# Mutations in a nanobody designed against a DUF4267 domain-containing protein

The target, a DUF4267 domain-containing protein from Acidimicrobiales: MSHSRFALWSAGVVGVTRALTGLWFAAAPRRPAETWVGRDDATTLTLVRGIGGRDLAIGAGTLTALVRGDAVWPGLAASVASDLSDAVSGVVSLSGEHRTKTLAYAGGFTAIGAGALASALADRR

The starting nanobody (numbered sequentially, not by an antibody scheme): QVQLQESGGGLVQAGGSLRLSCAASGRTSGILIMAWFRQTPGKEREFVAAIALDLGATLYADSVKGRLTISRGNAKNTVSLQMNVLKPDDTAVYYCAANVVESSGFNIYWGQGTQVTVSS

Predicted starting complex, target first:
Amino acid sequence: MSHSRFALWSAGVVGVTRALTGLWFAAAPRRPAETWVGRDDATTLTLVRGIGGRDLAIGAGTLTALVRGDAVWPGLAASVASDLSDAVSGVVSLSGEHRTKTLAYAGGFTAIGAGALASALADRR
Amino acid sequence: QVQLQESGGGLVQAGGSLRLSCAASGRTSGILIMAWFRQTPGKEREFVAAIALDLGATLYADSVKGRLTISRGNAKNTVSLQMNVLKPDDTAVYYCAANVVESSGFNIYWGQGTQVTVSS
Repeated sequence: MSHSRFALWSAGVVGVTRALTGLWFAAAPRRPAETWVGRDDATTLTLVRGIGGRDLAIGAGTLTALVRGDAVWPGLAASVASDLSDAVSGVVSLSGEHRTKTLAYAGGFTAIGAGALASALADRR
Repeated sequence: QVQLQESGGGLVQAGGSLRLSCAASGRTSGILIMAWFRQTPGKEREFVAAIALDLGATLYADSVKGRLTISRGNAKNTVSLQMNVLKPDDTAVYYCAANVVESSGFNIYWGQGTQVTVSS
């Protein structure tokens, strides 16, 4: 797969995943809060809604760039940064299964996103 | 702005099927994602399914996988929710939502909801 095709395919995957889960978390945060943090108090739900909004914005922005034929690397960069931030936050603040789950998902998305970002940046040359 | 209209709700016996539809109208060119949520009285809104219209990718809540299917409808900016093997627990008001790219940002619009009642 060429760098251009891999970058575009990856932007589609990242954009869709973030937009769909972002909409879910923003509009119905309780199940995600229980899954990711193990809490569902009002403060936690507020923060999970915020994470949902962030991911929705990144995902929607990336999808918009993809369908318009615009550069996808800014959305991929934002995605990597947010996943890394989530992973670091989970390591610092969570424990047990919630820490493990957050690190697995955010770490995995960081790695996949980093590969996609590298491909998109190489295409700029 | 975008308006969403759900249809297809009603009363059905357990084990039965229904097909919900949601049509978007207004400034629909920026719609990226359409989704179904549901809410039972006394409970918080629950995610059901979502689809990215241009790419066709879908996401389902675990509780509905294999029974409920979201798909693009025949008309542009329309989605449907095929609901099979319905259970009394599926009784809820089903809401359509759309995420839309606008000059003001990425906004979420909601329909008025359609009642689905599954009798035992």

All structures and binding effects described here are computational predictions, not laboratory measurements.

## L55→K

In the starting design, which serves as the first parent, L55 of CDR2 rests against V16 on a target helix. With lysine in its place, predicted affinity decreases. K55 keeps no consistent contact with the target, probably because a flexible, charged side chain is a poor partner for valine.

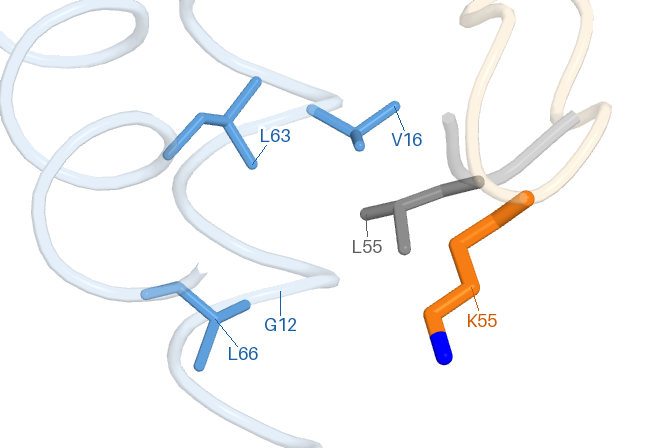
L55→K with target G12, V16, L63 and L66, showing the old side chain in gray, the new one in orange and target residues in blue. The close-ups each come from a single predicted structure, whose polar contacts are dashed; the discussion ignores those that don't recur across predictions.

## I33→V/A35→V/I108→V

In CDR1, I33 contacts target A19 and L20, and A35 grazes target L23; in CDR3, I108 meets target L23 and L56. The candidate is predicted to destabilize the complex strongly, and no reliable binding mode emerges. Shortening both isoleucines may leave gaps while V35 crowds its neighbors, but these effects cannot be separated.

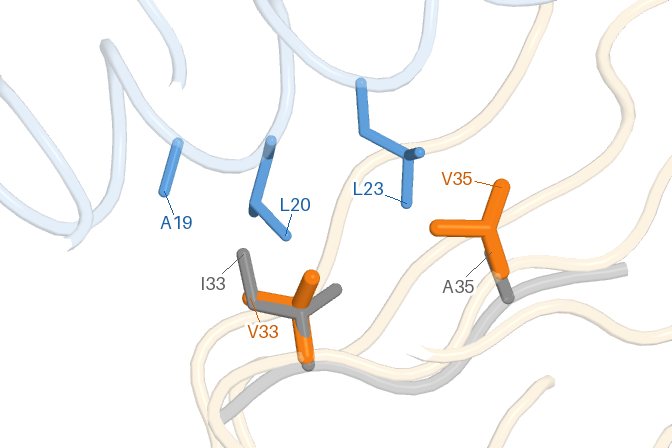
I33→V and A35→V, overlaid on the parent's pose, with target A19, L20 and L23.

## I51→F/T58→N/F106→M

CDR2 residues I51 and T58 only brush target L20, whereas F106 in CDR3 covers target A57, A60 and G61. The predicted effect is negative, and the nanobody's placement becomes uncertain. An aromatic ring suits the shallow surface that alanine and glycine leave on a helix, so its loss may matter, although either CDR2 mutation could also be responsible.

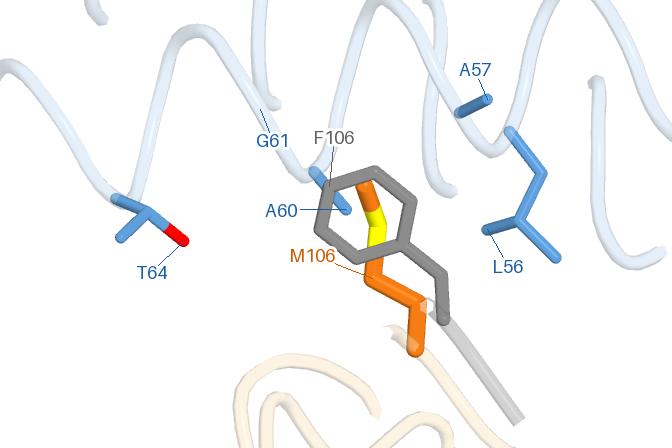
F106→M with target L56, A57, A60, G61 and T64.

## D54→M

D54 in CDR2 lies against V67 on a target helix. Methionine here is predicted to destabilize the complex. Although chemically a closer match for valine, M54 simply retains the same partner, so the contacts do not explain the decline.

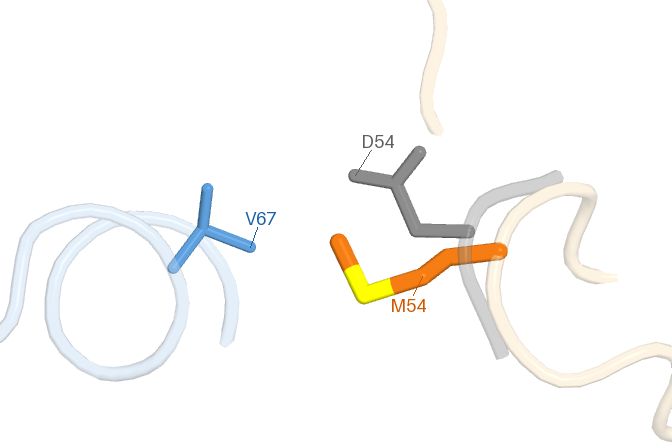
D54→M with target V67.

## V101→L

V101 in CDR3 makes only glancing contact with target T64. On mutation to leucine, predicted affinity decreases sharply, and the model cannot settle on a bound arrangement. Since the original contact is so light, the cause may lie within the loop, whose shape could depend on the compact, β-branched valine.

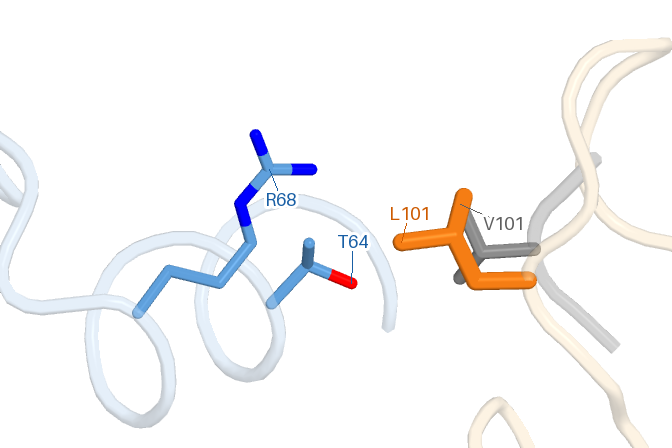
V101→L with target T64 and R68.

## L59→I

L59 in CDR2 spans target L20, T21 and W24, which lie close together on one helix. Exchanging it for its isomer has a strongly negative predicted effect, leaving no dependable pose. Size and hydrophobicity are essentially unchanged, so shape is the likely cause: isoleucine branches nearer the backbone and may not fit the same hollow.

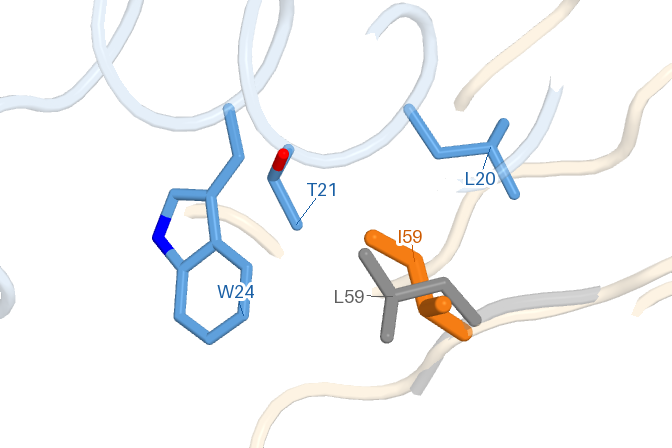
L59→I with target L20, T21 and W24.

## A52→M

The methyl group of A52 in CDR2 just reaches target V16 and L20. Methionine is predicted to destabilize the complex greatly, and the binding geometry is left unresolved. With the surrounding loop as it is in this parent, there may be too little room for a long side chain, even a hydrophobic one.

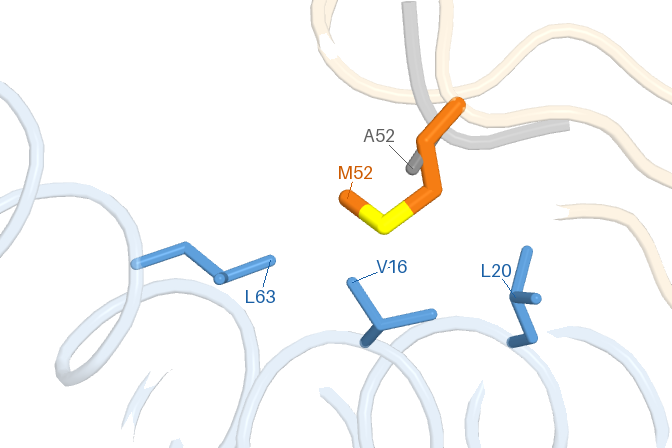
A52→M with target V16, L20 and L63.

## I31→L

I31 in CDR1 has no persistent contact with the target. Predicted affinity increases with leucine, and this candidate becomes the parent. L31 also stays off the target, so the contacts offer no explanation; it might act indirectly by helping CDR1 present its neighbors L32 and I33.

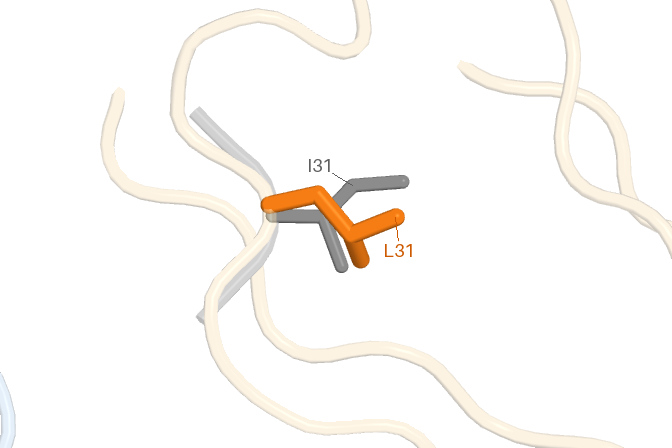
I31→L, with no target residue near enough to be drawn.

## D54→N

In the new parent, D54 only skims target V67. Replacing it with asparagine leaves predicted affinity essentially unchanged, and the parent is retained. N54 makes the same light contact, which suggests that the negative charge is dispensable when size and polarity are preserved.

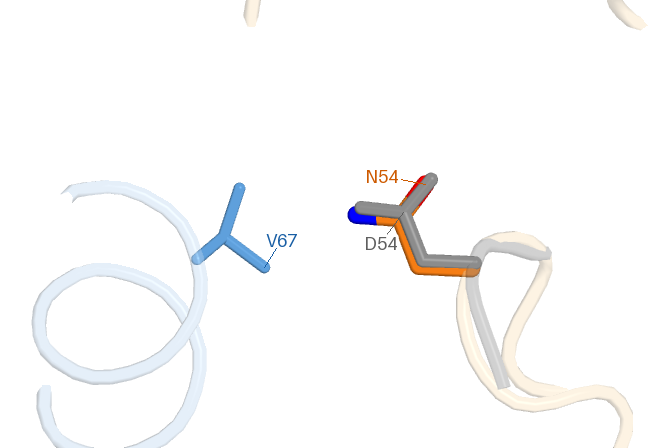
D54→N with target V67.

## S29→D

S29 in CDR1 does not regularly engage the target. The predicted effect of aspartate is neutral, and the mutation is not carried forward. D29 finds no lasting partner either, as would be expected if the added charge faces solvent.

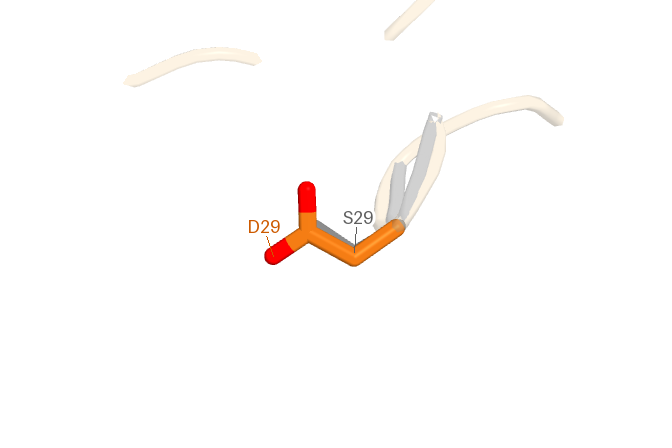
S29→D, with no target residue within drawing range.

## A52→E

This candidate places glutamate at A52, the CDR2 residue that lightly touches target V16 and L20. Predicted affinity decreases steeply. E52 reaches target V16 and L63, and the nanobody's E46 gains a salt bridge to target R31. However, framework F37 loses target L23, and L55 loses target V16. Changes this widespread suggest that the longer side chain shifts the whole nanobody in this setting, sacrificing hydrophobic packing that the salt bridge does not replace.

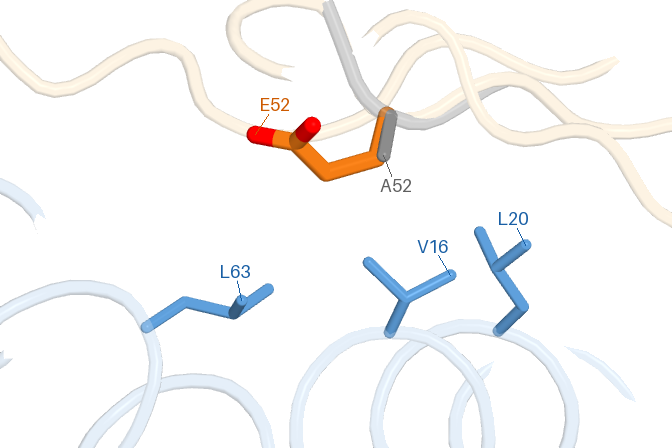
A52→E with target V16, L20 and L63.

## D54→G

Glycine removes the side chain of D54, which sits at the fringe of target V67. The predicted effect is negative. G54 has no stable target contact, and within CDR2, A52 settles against target V16 while A57 leaves it. Glycine may loosen the loop; taken with the methionine and asparagine results, this points to a preference for a short polar side chain.

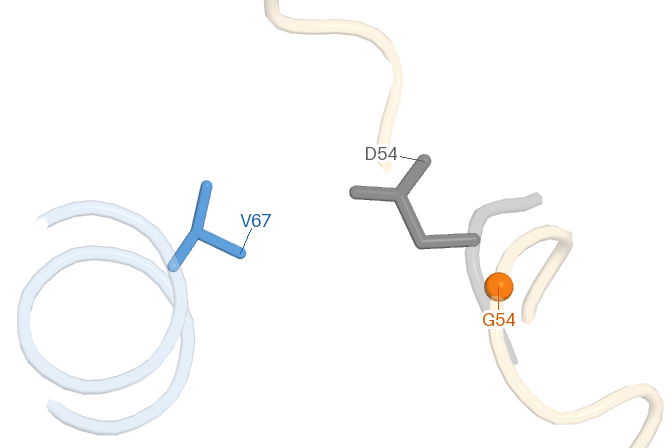
D54→G with target V67.

## L32→Y/I33→R/L55→I

In CDR1, L32 contacts target A60 and I33 contacts target A19 and L20, while L55 in CDR2 leans on target V16. Together the mutations are predicted to destabilize the complex severely, and no trustworthy pose is obtained. Arginine on a nonpolar patch is a plausible cause, because burying an unpaired charge is costly, but the bulkier Y32 and reshaped I55 may contribute.

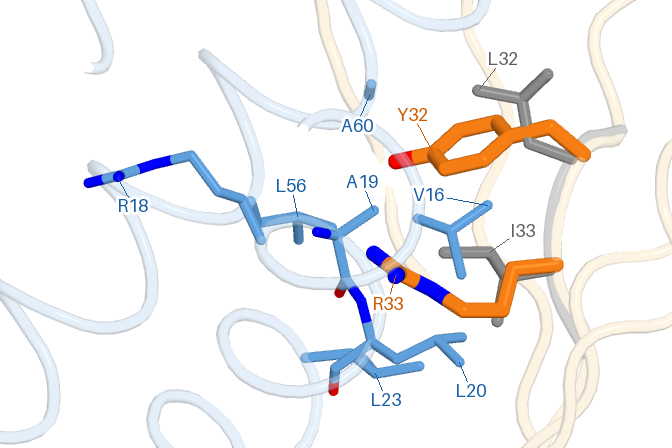
I33→R and L32→Y, superposed on the parent's pose, with target V16, R18, A19, L20, L23, L56 and A60.

## L55→S/F106→I/I108→L

These mutations alter L55, which meets target V16; F106, which lies over target A57, A60 and G61; and I108, which contacts target L23 and L56. Predicted affinity decreases by a wide margin, and the docking position is unclear. Serine offers little nonpolar surface, and both CDR3 side chains change shape, so the cost may be spread across the interface.

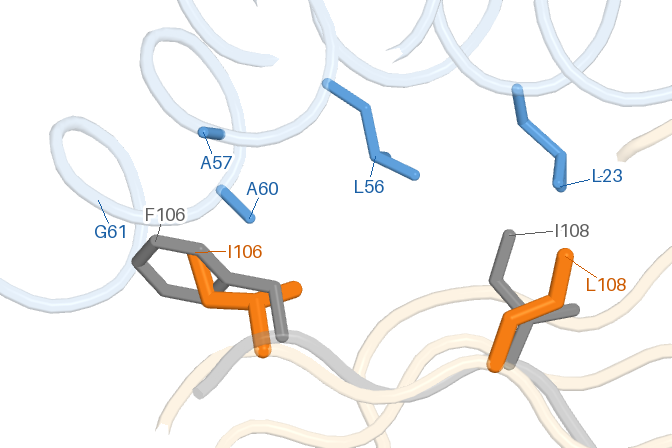
F106→I and I108→L with target L23, L56, A57, A60 and G61.

## L55→Y

Here an aromatic residue replaces L55, the CDR2 partner of target V16. The candidate is predicted to destabilize the complex. Y55 keeps target V16 and extends to target L63 and L66, while the nanobody's A52 moves onto target V16 and its A57 moves off. The same rearrangement accompanies D54→G, so disturbing CDR2 may cost more than the ring's added reach repays.

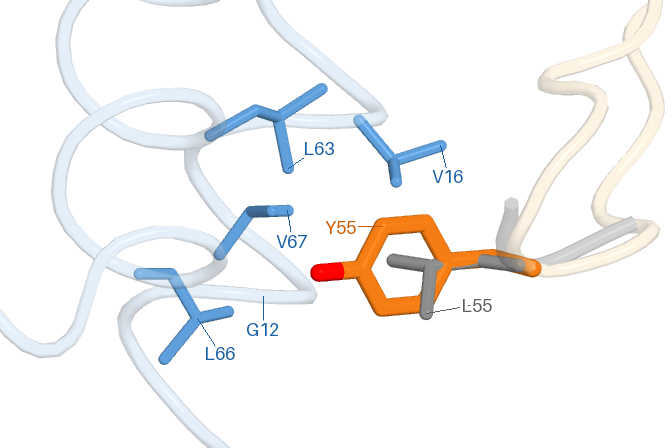
L55→Y with target G12, V16, L63, L66 and V67.

## I33→T

I33 in CDR1 sits on the nonpolar surface formed by target A19 and L20. With threonine, the predicted effect is strongly negative, and the complex has no well-defined pose. Threonine keeps the β-branch but is shorter and carries a hydroxyl, which suggests that the site needs hydrophobic bulk. The earlier candidates containing V33 or R33 agree, although they include other mutations.

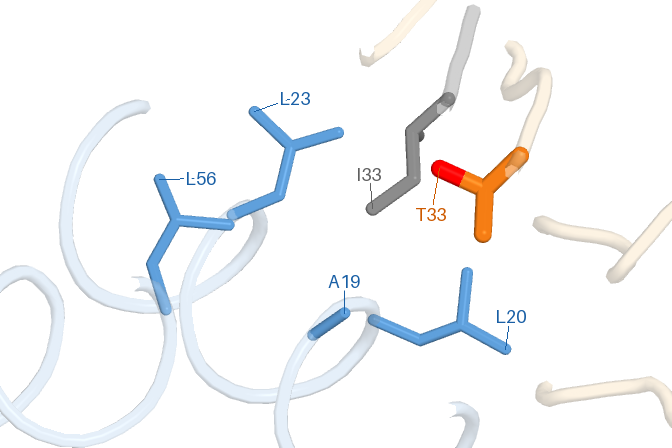
I33→T with target A19, L20, L23 and L56.

## A52→E/A57→G/E102→R

In CDR2, A52 grazes target V16 and L20, and A57 rests on target V16; E102 in CDR3 has no sustained target contact. The combination is predicted to stabilize the complex and becomes the parent.

E52 lies against target V16 and L63, presumably through its methylene groups, while G57 brushes target V16 and L20 and R102 remains off the target. Elsewhere, L32 gains target L63, L55 gains target G12, and F106 exchanges target A60 for L56. L59 loses target T21, and N99 loosens its contact with target L56.

Because A52→E alone is strongly unfavorable in the same parent, its accompanying mutations evidently matter. Removing the methyl group of A57 may make room for E52, but no candidate isolates A57→G or E102→R, so neither can be credited individually.

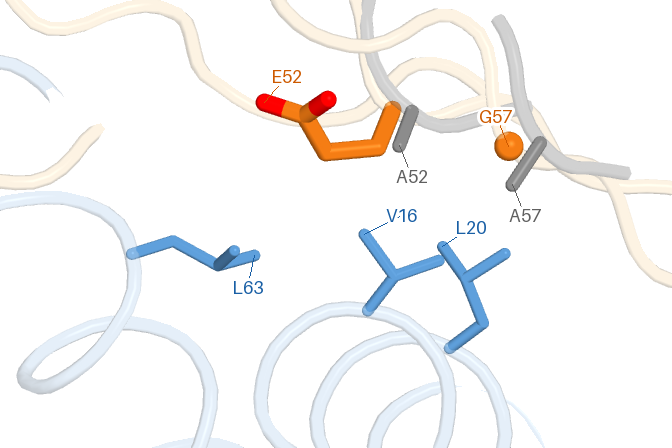
A52→E and A57→G with target V16, L20 and L63.

## N99→V

N99 in CDR3 now makes only marginal contact with target L56 and A60. With valine, predicted affinity increases, and the mutation is kept. V99 nestles against target L23 and L56. The likely reason is that a nonpolar side chain of similar size complements these leucines, whereas the asparagine amide would give up water without finding a hydrogen-bond partner in their side chains.

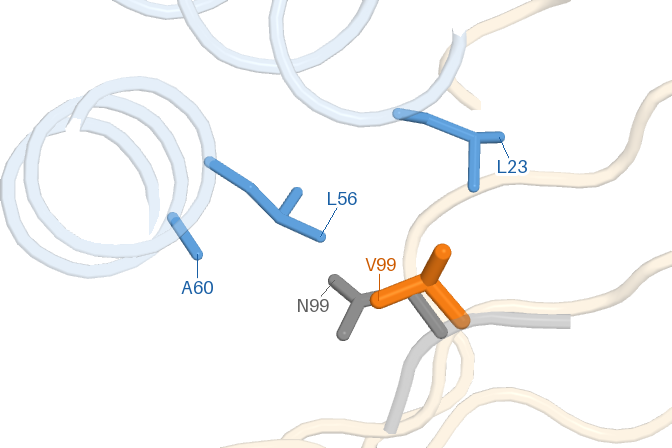
N99→V with target L23, L56 and A60.

## The resulting design

The best design overall carries I31→L/A52→E/A57→G/N99→V/E102→R. Its predicted affinity is far higher than that of the starting nanobody, and its interface is modelled with confidence.

Final sequence: QVQLQESGGGLVQAGGSLRLSCAASGRTSGLLIMAWFRQTPGKEREFVAAIELDLGGTLYADSVKGRLTISRGNAKNTVSLQMNVLKPDDTAVYYCAAVVVRSSGFNIYWGQGTQVTVSS

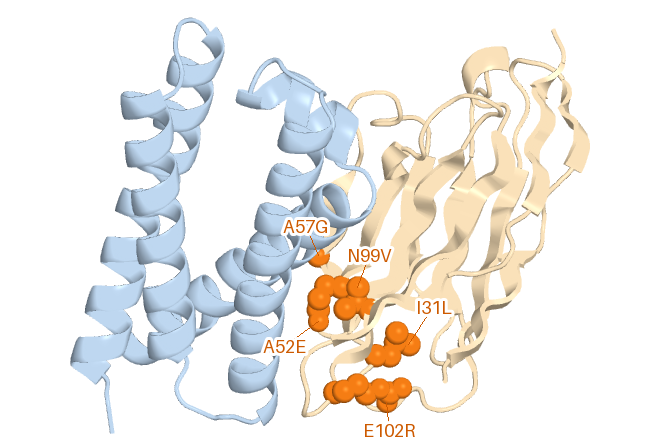
The whole final complex, with the target in pale blue, the nanobody in pale orange and side chains that differ from the start as orange spheres.

## What the predictions favor against this target

The predictions favor closely fitted nonpolar side chains over the target's largely hydrophobic helical surface. The clearest preferences in the nanobody are isoleucine at 33 against target A19 and L20, leucine at 59 against target L20, leucine at 55 against target G12 and V16, and valine at 99 against target L23 and L56. L32 adds contact with target A60 and L63, F106 with target L56 and A57, and I108 with target L23. These last residues are mutated only in combinations, so their individual requirements are less certain.

The nanobody framework also carries part of the modelled interface, though no candidate tests these residues. F37 covers target L23, A27 and A28, F47 meets target W24, and W110 meets target A27. At the polar edge, E44 forms a salt bridge with target R30, and R45 hydrogen-bonds to the backbone of target A27.

Among the nanobody's other loop positions, the predictions favor aspartate or asparagine at 54, leucine at 31 and valine at 101. Glutamate at 52, against target V16 and L63, is favored only in the company of G57 and R102. The changes to avoid are polar or charged residues at 33 and 55, a tyrosine ring at 55, and enlarging 52 on its own. Even conservative exchanges such as L59→I and V101→L are predicted to be costly, and added contacts may not help when they displace existing packing.